How can a binder cover greasy aromatic side chains while also accommodating the charged groups around them? That is the problem posed by this site on a thioesterase domain-containing protein from Aquisalinus, where helices and loops mix phenylalanine, proline and methionine with acidic and basic residues. The binder is a nanobody. All structures and effects on binding described here come from a predictive model, not from experiments.

Target sequence: MSDTPAQPDDQKLEIGDDLPDFILPMMEASRQFIQNEHNLFARLKTFRPTRIMRGQADFSITVPADFSAAPADSGGQVIHGGIFTILLDTILAYTVWTRLDRFMPIATINLKTDYLGHAEPEQAIKVMAQCEGIADDVAFCSGKAVCAGTGDVIALAEGTFMVGTKGRSSASRL

Starting nanobody: EVQLVESGGGVVQPGGSLRLSCVASRIDFDIFFFAWYRQTPGNQRDWLATILGGIIISYADSVKGRFTVSRDNAKNTVYLQMNSLRPEDTALYYCRDYSTGYWGQGTLVTVSS

In silico complex, binder last:
């Protein structure tokens, strides 16, 4: 079986033809905000979209040792599982926005994460997420994080999001 | 109905500065998502800068370091401060409200000697 190099599209983003016009500006704003180290994602080595389609978002991620839990019994470090819940919450939200015709604030109603495997620091990770649909202002989403090289599952997530507000500020998105 | 009105365009020499304004009749800036674009004849509108939620601001590479976005909630206004202007900045400048889908009518900036 041939080995795939680090990534053929590290510099290439697959973009759907039917995206709302605010999506790419929103993603660029997030990228630049992360680079200014104002939030948790500023500490990631890589947090980069690789595919954005209506209802779908895939990301390439590398997590530094700063997020390690206690060393594994084999002497290696493993990444604290909670980081994947944080990552999936954000990436699932993007999948919701890709389905909206206009920008609307959204809020997480719930997120369930199954922690199924481990990741090591600096390991290439792929997150694949989708919004299954929106009904009555509730979006239903799922996603997973896998080891990019092996496909081994690190985490699975399911979540629901409230879409929009009744003309109130973003703080009232409940 | 919400309308967006740009102003502040004009003629300046290279190296000069202008401040553009985008005024809306009703905006909740806490939830709105605004952008500045520009357009030259025969071309599509080019994204320049975005302000999301009043605190997340981003810029296209071509204007980063020279243009600054800000807002004044009391006046329902978003600003684009343009410094170190170049002839290639000559364009019709638009604001876009992504929440309503409205565009302004545009304000012309001409940078020439």
């Amino acid at each position: 079986m041939s080995d795939t190099p680090a990534q053929p599209d590290d510099q290439k983003l697959e973009i759907g033809d039917d995206l709302p016009d605010f999506i790419l500006p929103m993603m660029e704003a997030s990228r630049q905000f992360i680079q200014n180290e104002h939030n948790l994602f500023a500490r990631l080595k890589t947090f980069r979209p690789t595919r954005i389609m209506r209802g779908q978002a895939d990301f390439s991620i590398t997590v530094p040792a700063d997020f390690s839990a206690a060393p594994a019994d084999s002497g290696g470090q493993v990444i604290h599982g909670g980081i994947f819940t944080i990552l999936l919450d954000t990436i699932l939200a993007y999948t919701v926005w890709t389905r909206l015709d206009r920008f609307m604030p959204i809020a997480t109603i719930n997120l369930k994460t199954d922690y199924l495997g481990h990741a090591e620091p600096e390991q290439a990770i792929k997150v694949m997420a989708q919004c299954e649909g929106i009904a009555d202002d509730v979006a239903f989403c799922s996603g997973k994080a896998v080891c990019a090289g092996t496909g081994d599952v690190i985490a699975l997530a399911e979540g629901t999001f409230m879409v929009g507000t009744k003309g109130r500020s973003s703080a009232s998105r409940l | 109905e919400v309308q967006l009105v740009e102003s502040g365009g004009g003629v300046v020499q290279p190296g000069g500065s202008l401040r553009l304004s985008c005024v809306a009749s009703r905006i909740d800036f806490d939830i709105f998502f605004f952008a500045w674009y520009r357009q030259t004849p025969g071309n599509q509108r080019d994204w320049l800068a975005t302000i999301l939620g009043g605190i997340i601001i981003s810029y296209a590479d071509s204007v980063k370091g020279r243009f600054t976005v800000s807002r004044d909630n009391a006046k329902n206004t978003v600003y684009l401060q343009m410094n170190s202007l170049r002839p290639e900045d000559t364009a019709l400048y638009y604001c876009r409200d992504y929440s309503t889908g409205y565009w302004g009518q545009g304000t012309l900036v001409t940078v020439s000697s």

Residues are numbered sequentially along each chain, not by an antibody scheme. Substitutions are always in the binder, and each round is compared with the best design so far.

## Round 1

What does Y98I do in CDR3?

Prediction: It is expected to reduce affinity greatly. Binder Y98 lies against target D21, F22 and P25, and forms a backbone hydrogen bond with target F103. With isoleucine, the model finds no reliable binding arrangement. A short, branched side chain probably cannot replace the ring's broad surface.

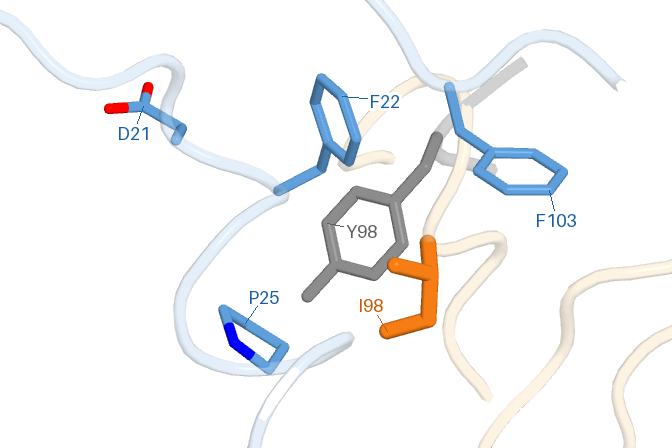
Y98I beside target D21, F22, P25 and F103, with the old side chain gray, the new one orange and target residues blue. Each close-up shows one of several predicted models, with close polar atoms joined by dashes; the description keeps to bonds found in a majority of the models.

## Round 2

How does S58R+Y59R+R96P fare?

Prediction: This variant is far less likely to bind, by the model, and has no dependable placement. In CDR2, S58 originally rests against target E28, A29 and Q32, while the Y59 backbone hydrogen-bonds to Q32. In CDR3, proline removes the charge behind R96's salt bridge to target D21. Crowding or lost charge pairing could be responsible.

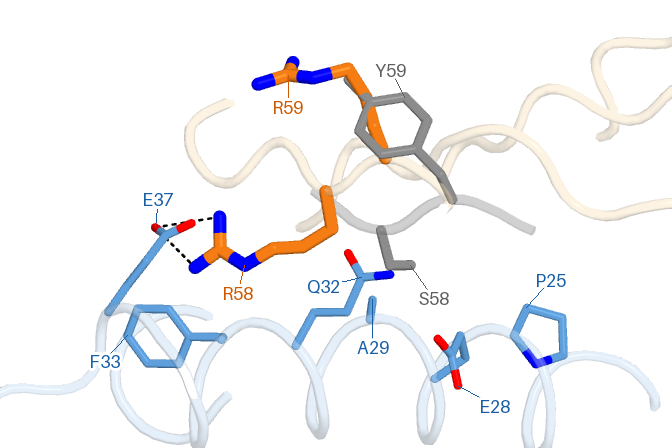
S58R and Y59R near target E28, A29 and Q32.

## Round 3

What follows from F33I+R96H+Y98L?

Prediction: The combination is predicted to be strongly deleterious. Binder F33, in CDR1, covers target F22, P25, M26 and F103. Replacing both this ring and Y98, while putting a mostly neutral histidine opposite target D21, leaves no convincing complex. The individual costs cannot be separated.

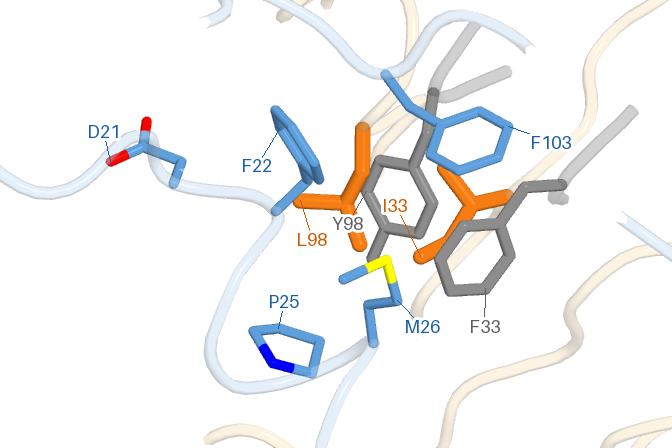
Y98L and F33I with target D21, F22, P25, M26 and F103.

## Round 4

What is the effect of I57K+S58G+S99N?

Prediction: It is expected to enhance affinity, and becomes the best design so far. Binder K57 and G58 only graze target A29 and Q32, but N99 gains a backbone hydrogen bond to target R102. The binder shifts, bringing its T50, L52 and I55 onto target A29, L174 and F33, respectively, while binder F33 leaves target P25. Glycine may let CDR2 settle differently, though no substitution is tested alone.

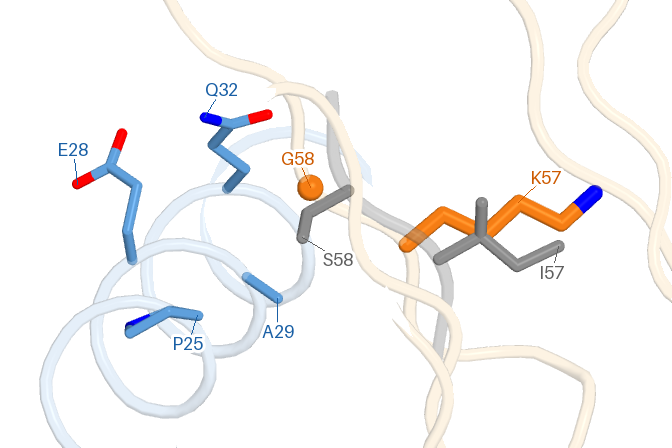
S58G and I57K near target P25, E28, A29 and Q32.

## Round 5

What happens with Y59F?

Prediction: It is predicted to be neutral and is not kept. The hydrogen bond to target Q32 uses the binder's backbone, so it survives removal of the hydroxyl. Binder I31 loses contact with target P105, at no evident cost.

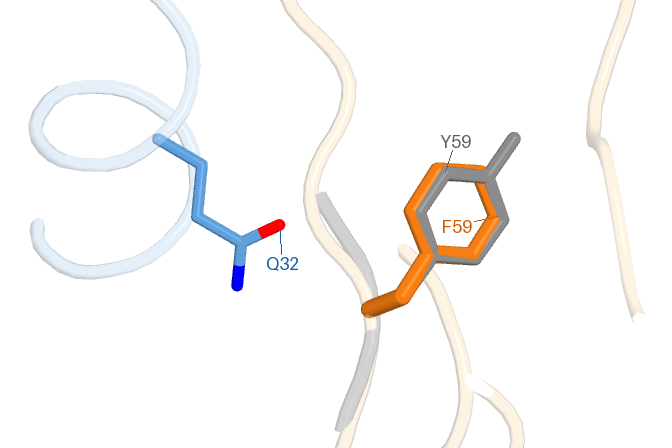
Y59F beside target Q32.

## Round 6

How does F33V+I56L+Y59F compare?

Prediction: The model makes binding less likely. Binder V33 still reaches target F103 but misses F22 and M26. Binder L56 keeps target F33 while losing A29 and L174, and Y98 slips off target D21. Since Y59F alone is neutral, the thinner hydrophobic packing at 33 and 56 is the likelier cause.

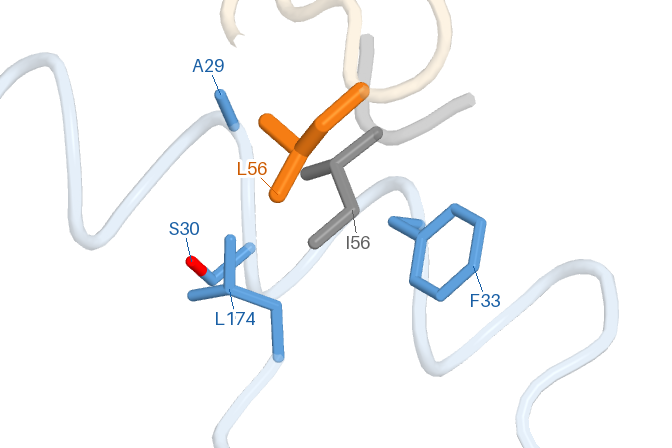
I56L among target A29, S30, F33 and L174.

## Round 7

Where does F33I+L52F+Y98D lead?

Prediction: A large drop in affinity is expected. Binder I33 loses target F22, and F52 trades target F103 and L174 for M26. Binder D98 retains target F22 and the backbone bond to F103, but loses D21 and P25. Its carboxylate probably suits neither the greasy surface nor the nearby acid, D21.

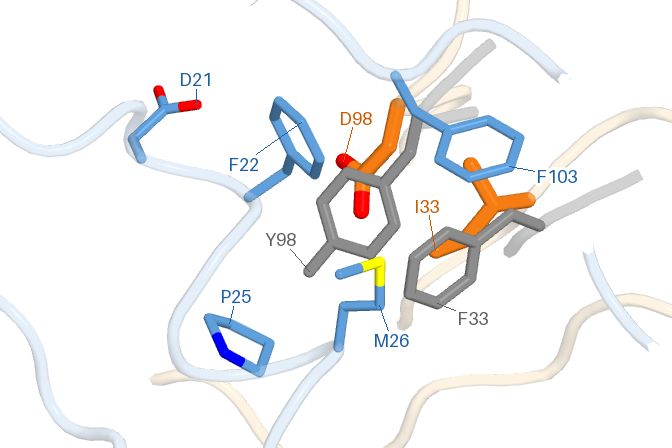
Y98D and F33I with target D21, F22, P25, M26 and F103.

## Round 8

What comes of D30I+G58L+R96I+Y98N?

Prediction: The set is predicted to be severely deleterious, with no trustworthy bound structure. Binder D30 has no stable contact to lose, but R96I removes the partner for target D21, Y98N removes the ring against target F22 and P25, and G58L adds bulk near target A29 and Q32. Any of these might contribute.

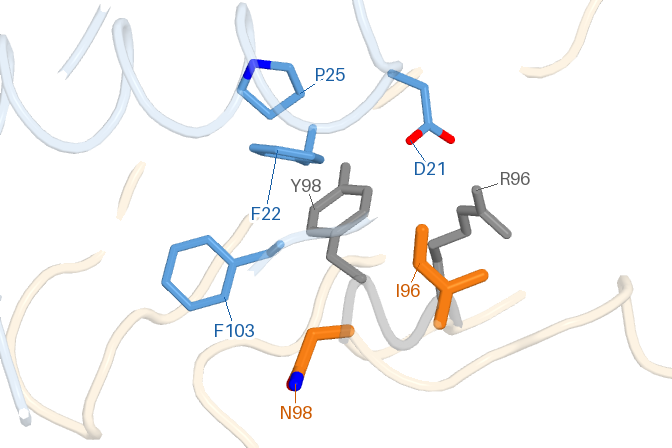
Y98N and R96I near target D21, F22, P25 and F103, with the variant overlaid on the earlier design's pose.

## Round 9

What does D30T+I55V+I56L+Y98F do?

Prediction: It is expected to reduce affinity. Binder F98 preserves the tyrosine's contacts, and T30 gains target K166. However, the shorter V55 only brushes target F33, and L56 exchanges target A29 for S30. Poorer CDR2 packing is a plausible cause, although a role for the lost hydroxyl at 98 cannot be excluded.

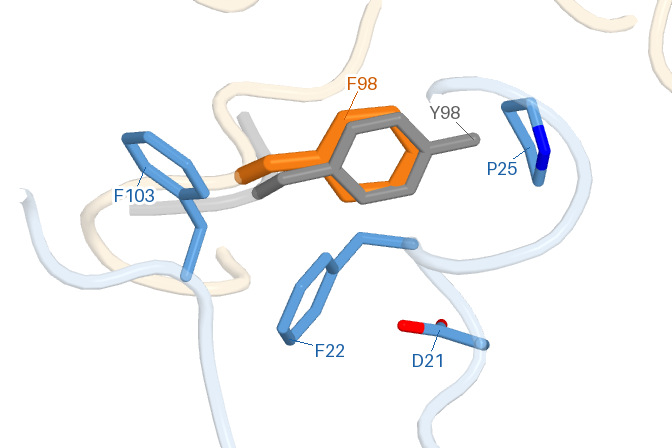
Y98F against target D21, F22, P25 and F103.

## Round 10

How does the model treat I31G+F33P+Y98N?

Prediction: Binding becomes much less likely in the model. In CDR1, G31 gives up target P105, and P33 holds only target F103. Binder N98 keeps just target F22, losing even the backbone bond. Binder L52 also leaves target L174, and N99 loses its bond to target R102. The smaller side chains apparently leave too much hydrophobic surface uncovered.

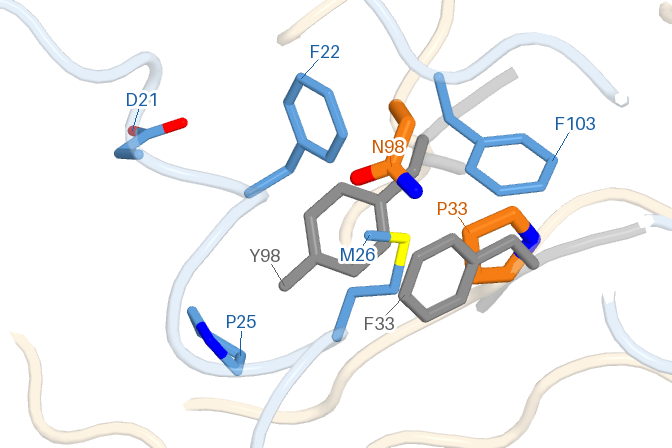
Y98N and F33P near target D21, F22, P25, M26 and F103.

## Round 11

What about F32S in CDR1?

Prediction: This substitution is predicted to be beneficial and is carried forward. Neither side chain makes lasting contact with the target. Elsewhere, binder I56 gains target A171 while T50 loses target A29. The contacts do not clearly explain the gain, which may reflect a change in loop shape.

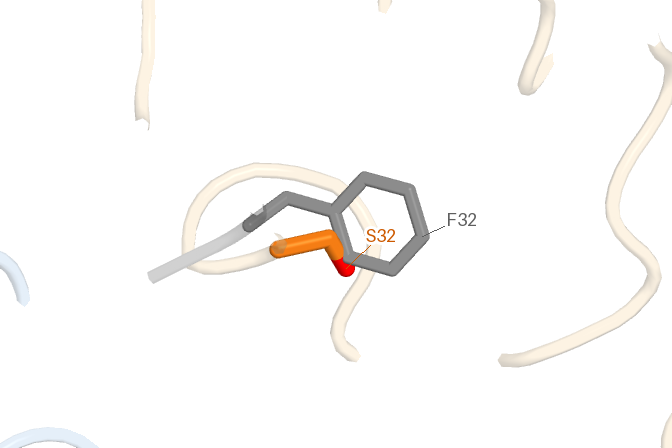
F32S, with no target residue close enough to be drawn.

## Round 12

What results from D30Y+F34M+G54E+G101L?

Prediction: Enhanced affinity is expected, making this the best design so far. Binder D30 only skims target R168, whereas Y30 spreads across target M104, P105, G164 and K166. In CDR3, L101 lies against target D101 and R102, where glycine offers almost nothing. Binder I31 adds target F103, while M34 and E54 make no steady contact. The added surface at 30 and 101 probably helps, but neither is tested separately.

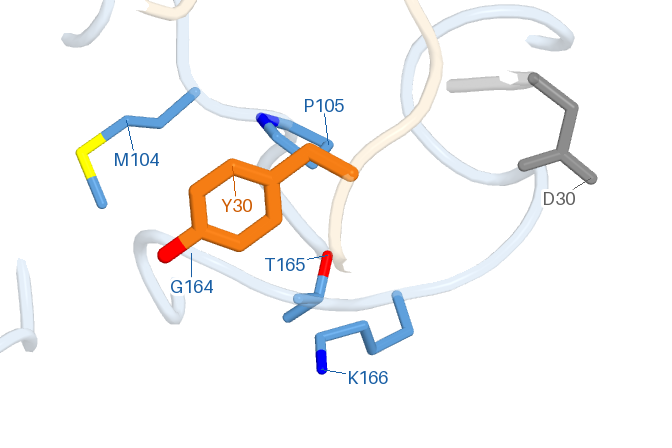
D30Y against target M104, P105, G164, T165 and K166, with the old binder overlaid on the new pose.

## Round 13

How does F33G+L52I+K57N+Y98L turn out?

Prediction: Affinity is expected to fall sharply. Binder G33 scarcely reaches target F103, and L98 keeps only its backbone bond. The binder shifts, and its Y30 leaves target M104, P105 and G164. Binder N57 remains peripheral. New contacts, including binder I52 with target M26 and L101 with target F22, apparently cannot compensate for the missing rings.

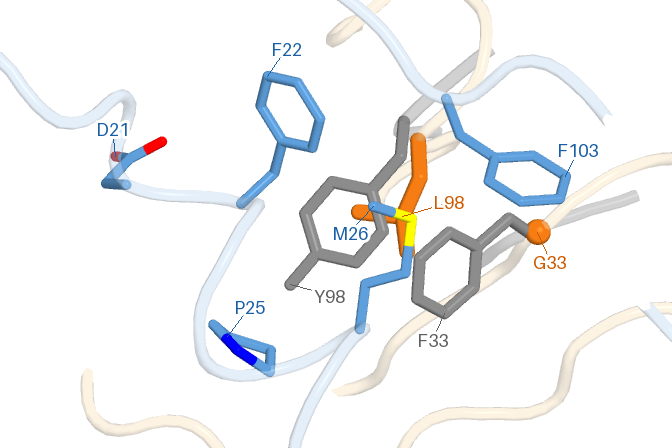
Y98L and F33G with target D21, F22, P25, M26 and F103.

## Round 14

What is the consequence of G58N?

Prediction: It is predicted to be deleterious. Binder N58 gains target E28, and binder F33 regains target P25. However, framework W47 loses target P25 and E28, and I55 loses target F33. Even a modest side chain here seems to displace useful neighbors, consistent with round 4.

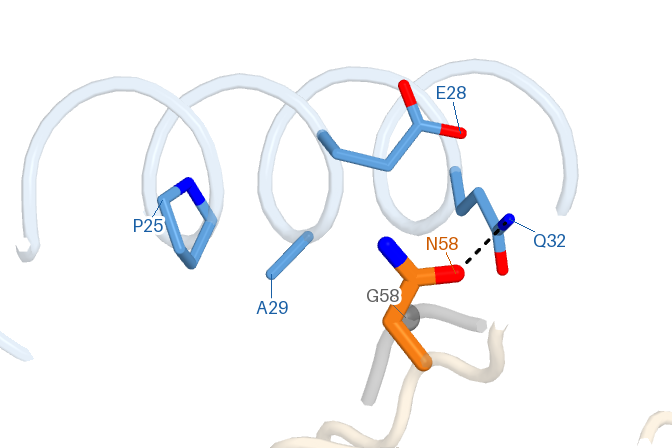
G58N near target P25, E28, A29 and Q32.

## Round 15

What does F29W+T50M+R96H+L101Y bring?

Prediction: By the model, this design is much less likely to bind. Binder W29 loses target K166, M50 moves from target P25 to A29, and H96 gives up the salt bridge to target D21. Binder Y101 hydrogen-bonds to D21 and the target D101 backbone, but Y30 loses most of its packing and binder D61 approaches the like-charged target E28. The new hydrogen bonds seem insufficient to offset these losses.

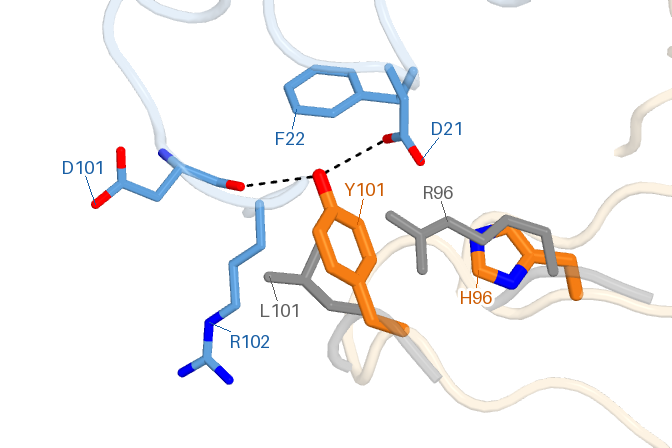
L101Y and R96H near target D21, F22, D101 and R102.

## What this target wants

The best design overall comes from round 12 and carries D30Y+F32S+F34M+G54E+I57K+S58G+S99N+G101L. It is predicted to bind far better than the start, and the model is confident in its interface.

Final nanobody: EVQLVESGGGVVQPGGSLRLSCVASRIDFYISFMAWYRQTPGNQRDWLATILGEIIKGYADSVKGRFTVSRDNAKNTVYLQMNSLRPEDTALYYCRDYNTLYWGQGTLVTVSS

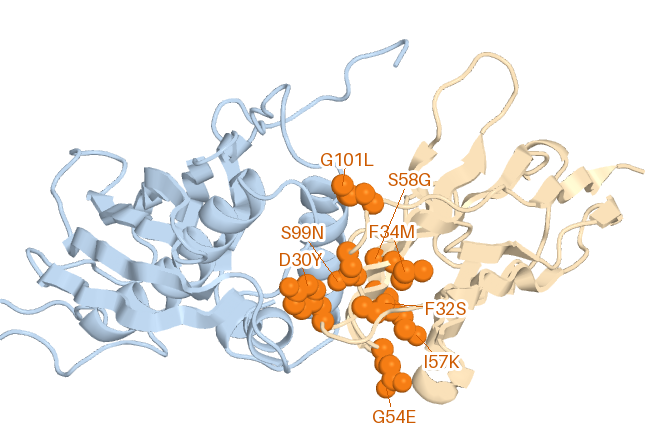
The final complex, with the target pale blue, the binder pale orange and side chains that differ from the start as orange spheres.

The predictions favor an aromatic core, with binder F33 over target F22, M26 and F103, and binder Y98 over target D21, F22 and P25. Beside it, they favor a positive R96 paired with target D21. The evidence is most direct for position 98, since 33 and 96 change only in combinations.

Around that core, the favored design places Y30 and I31 on the target loop around P105, L101 against target D101 and R102, and I55 and I56 on target F33. Glycine at 58 appears to leave room for W47 against target P25 and E28. Serine is preferred to phenylalanine at 32, and either tyrosine or phenylalanine serves at 59. Binder K64 remains near the like-charged target R31, an untested possible weakness.

The predictions argue against shrinking the core rings, removing the charge at 96 or adding bulk at 58, and they give little reward for a new contact that displaces established packing.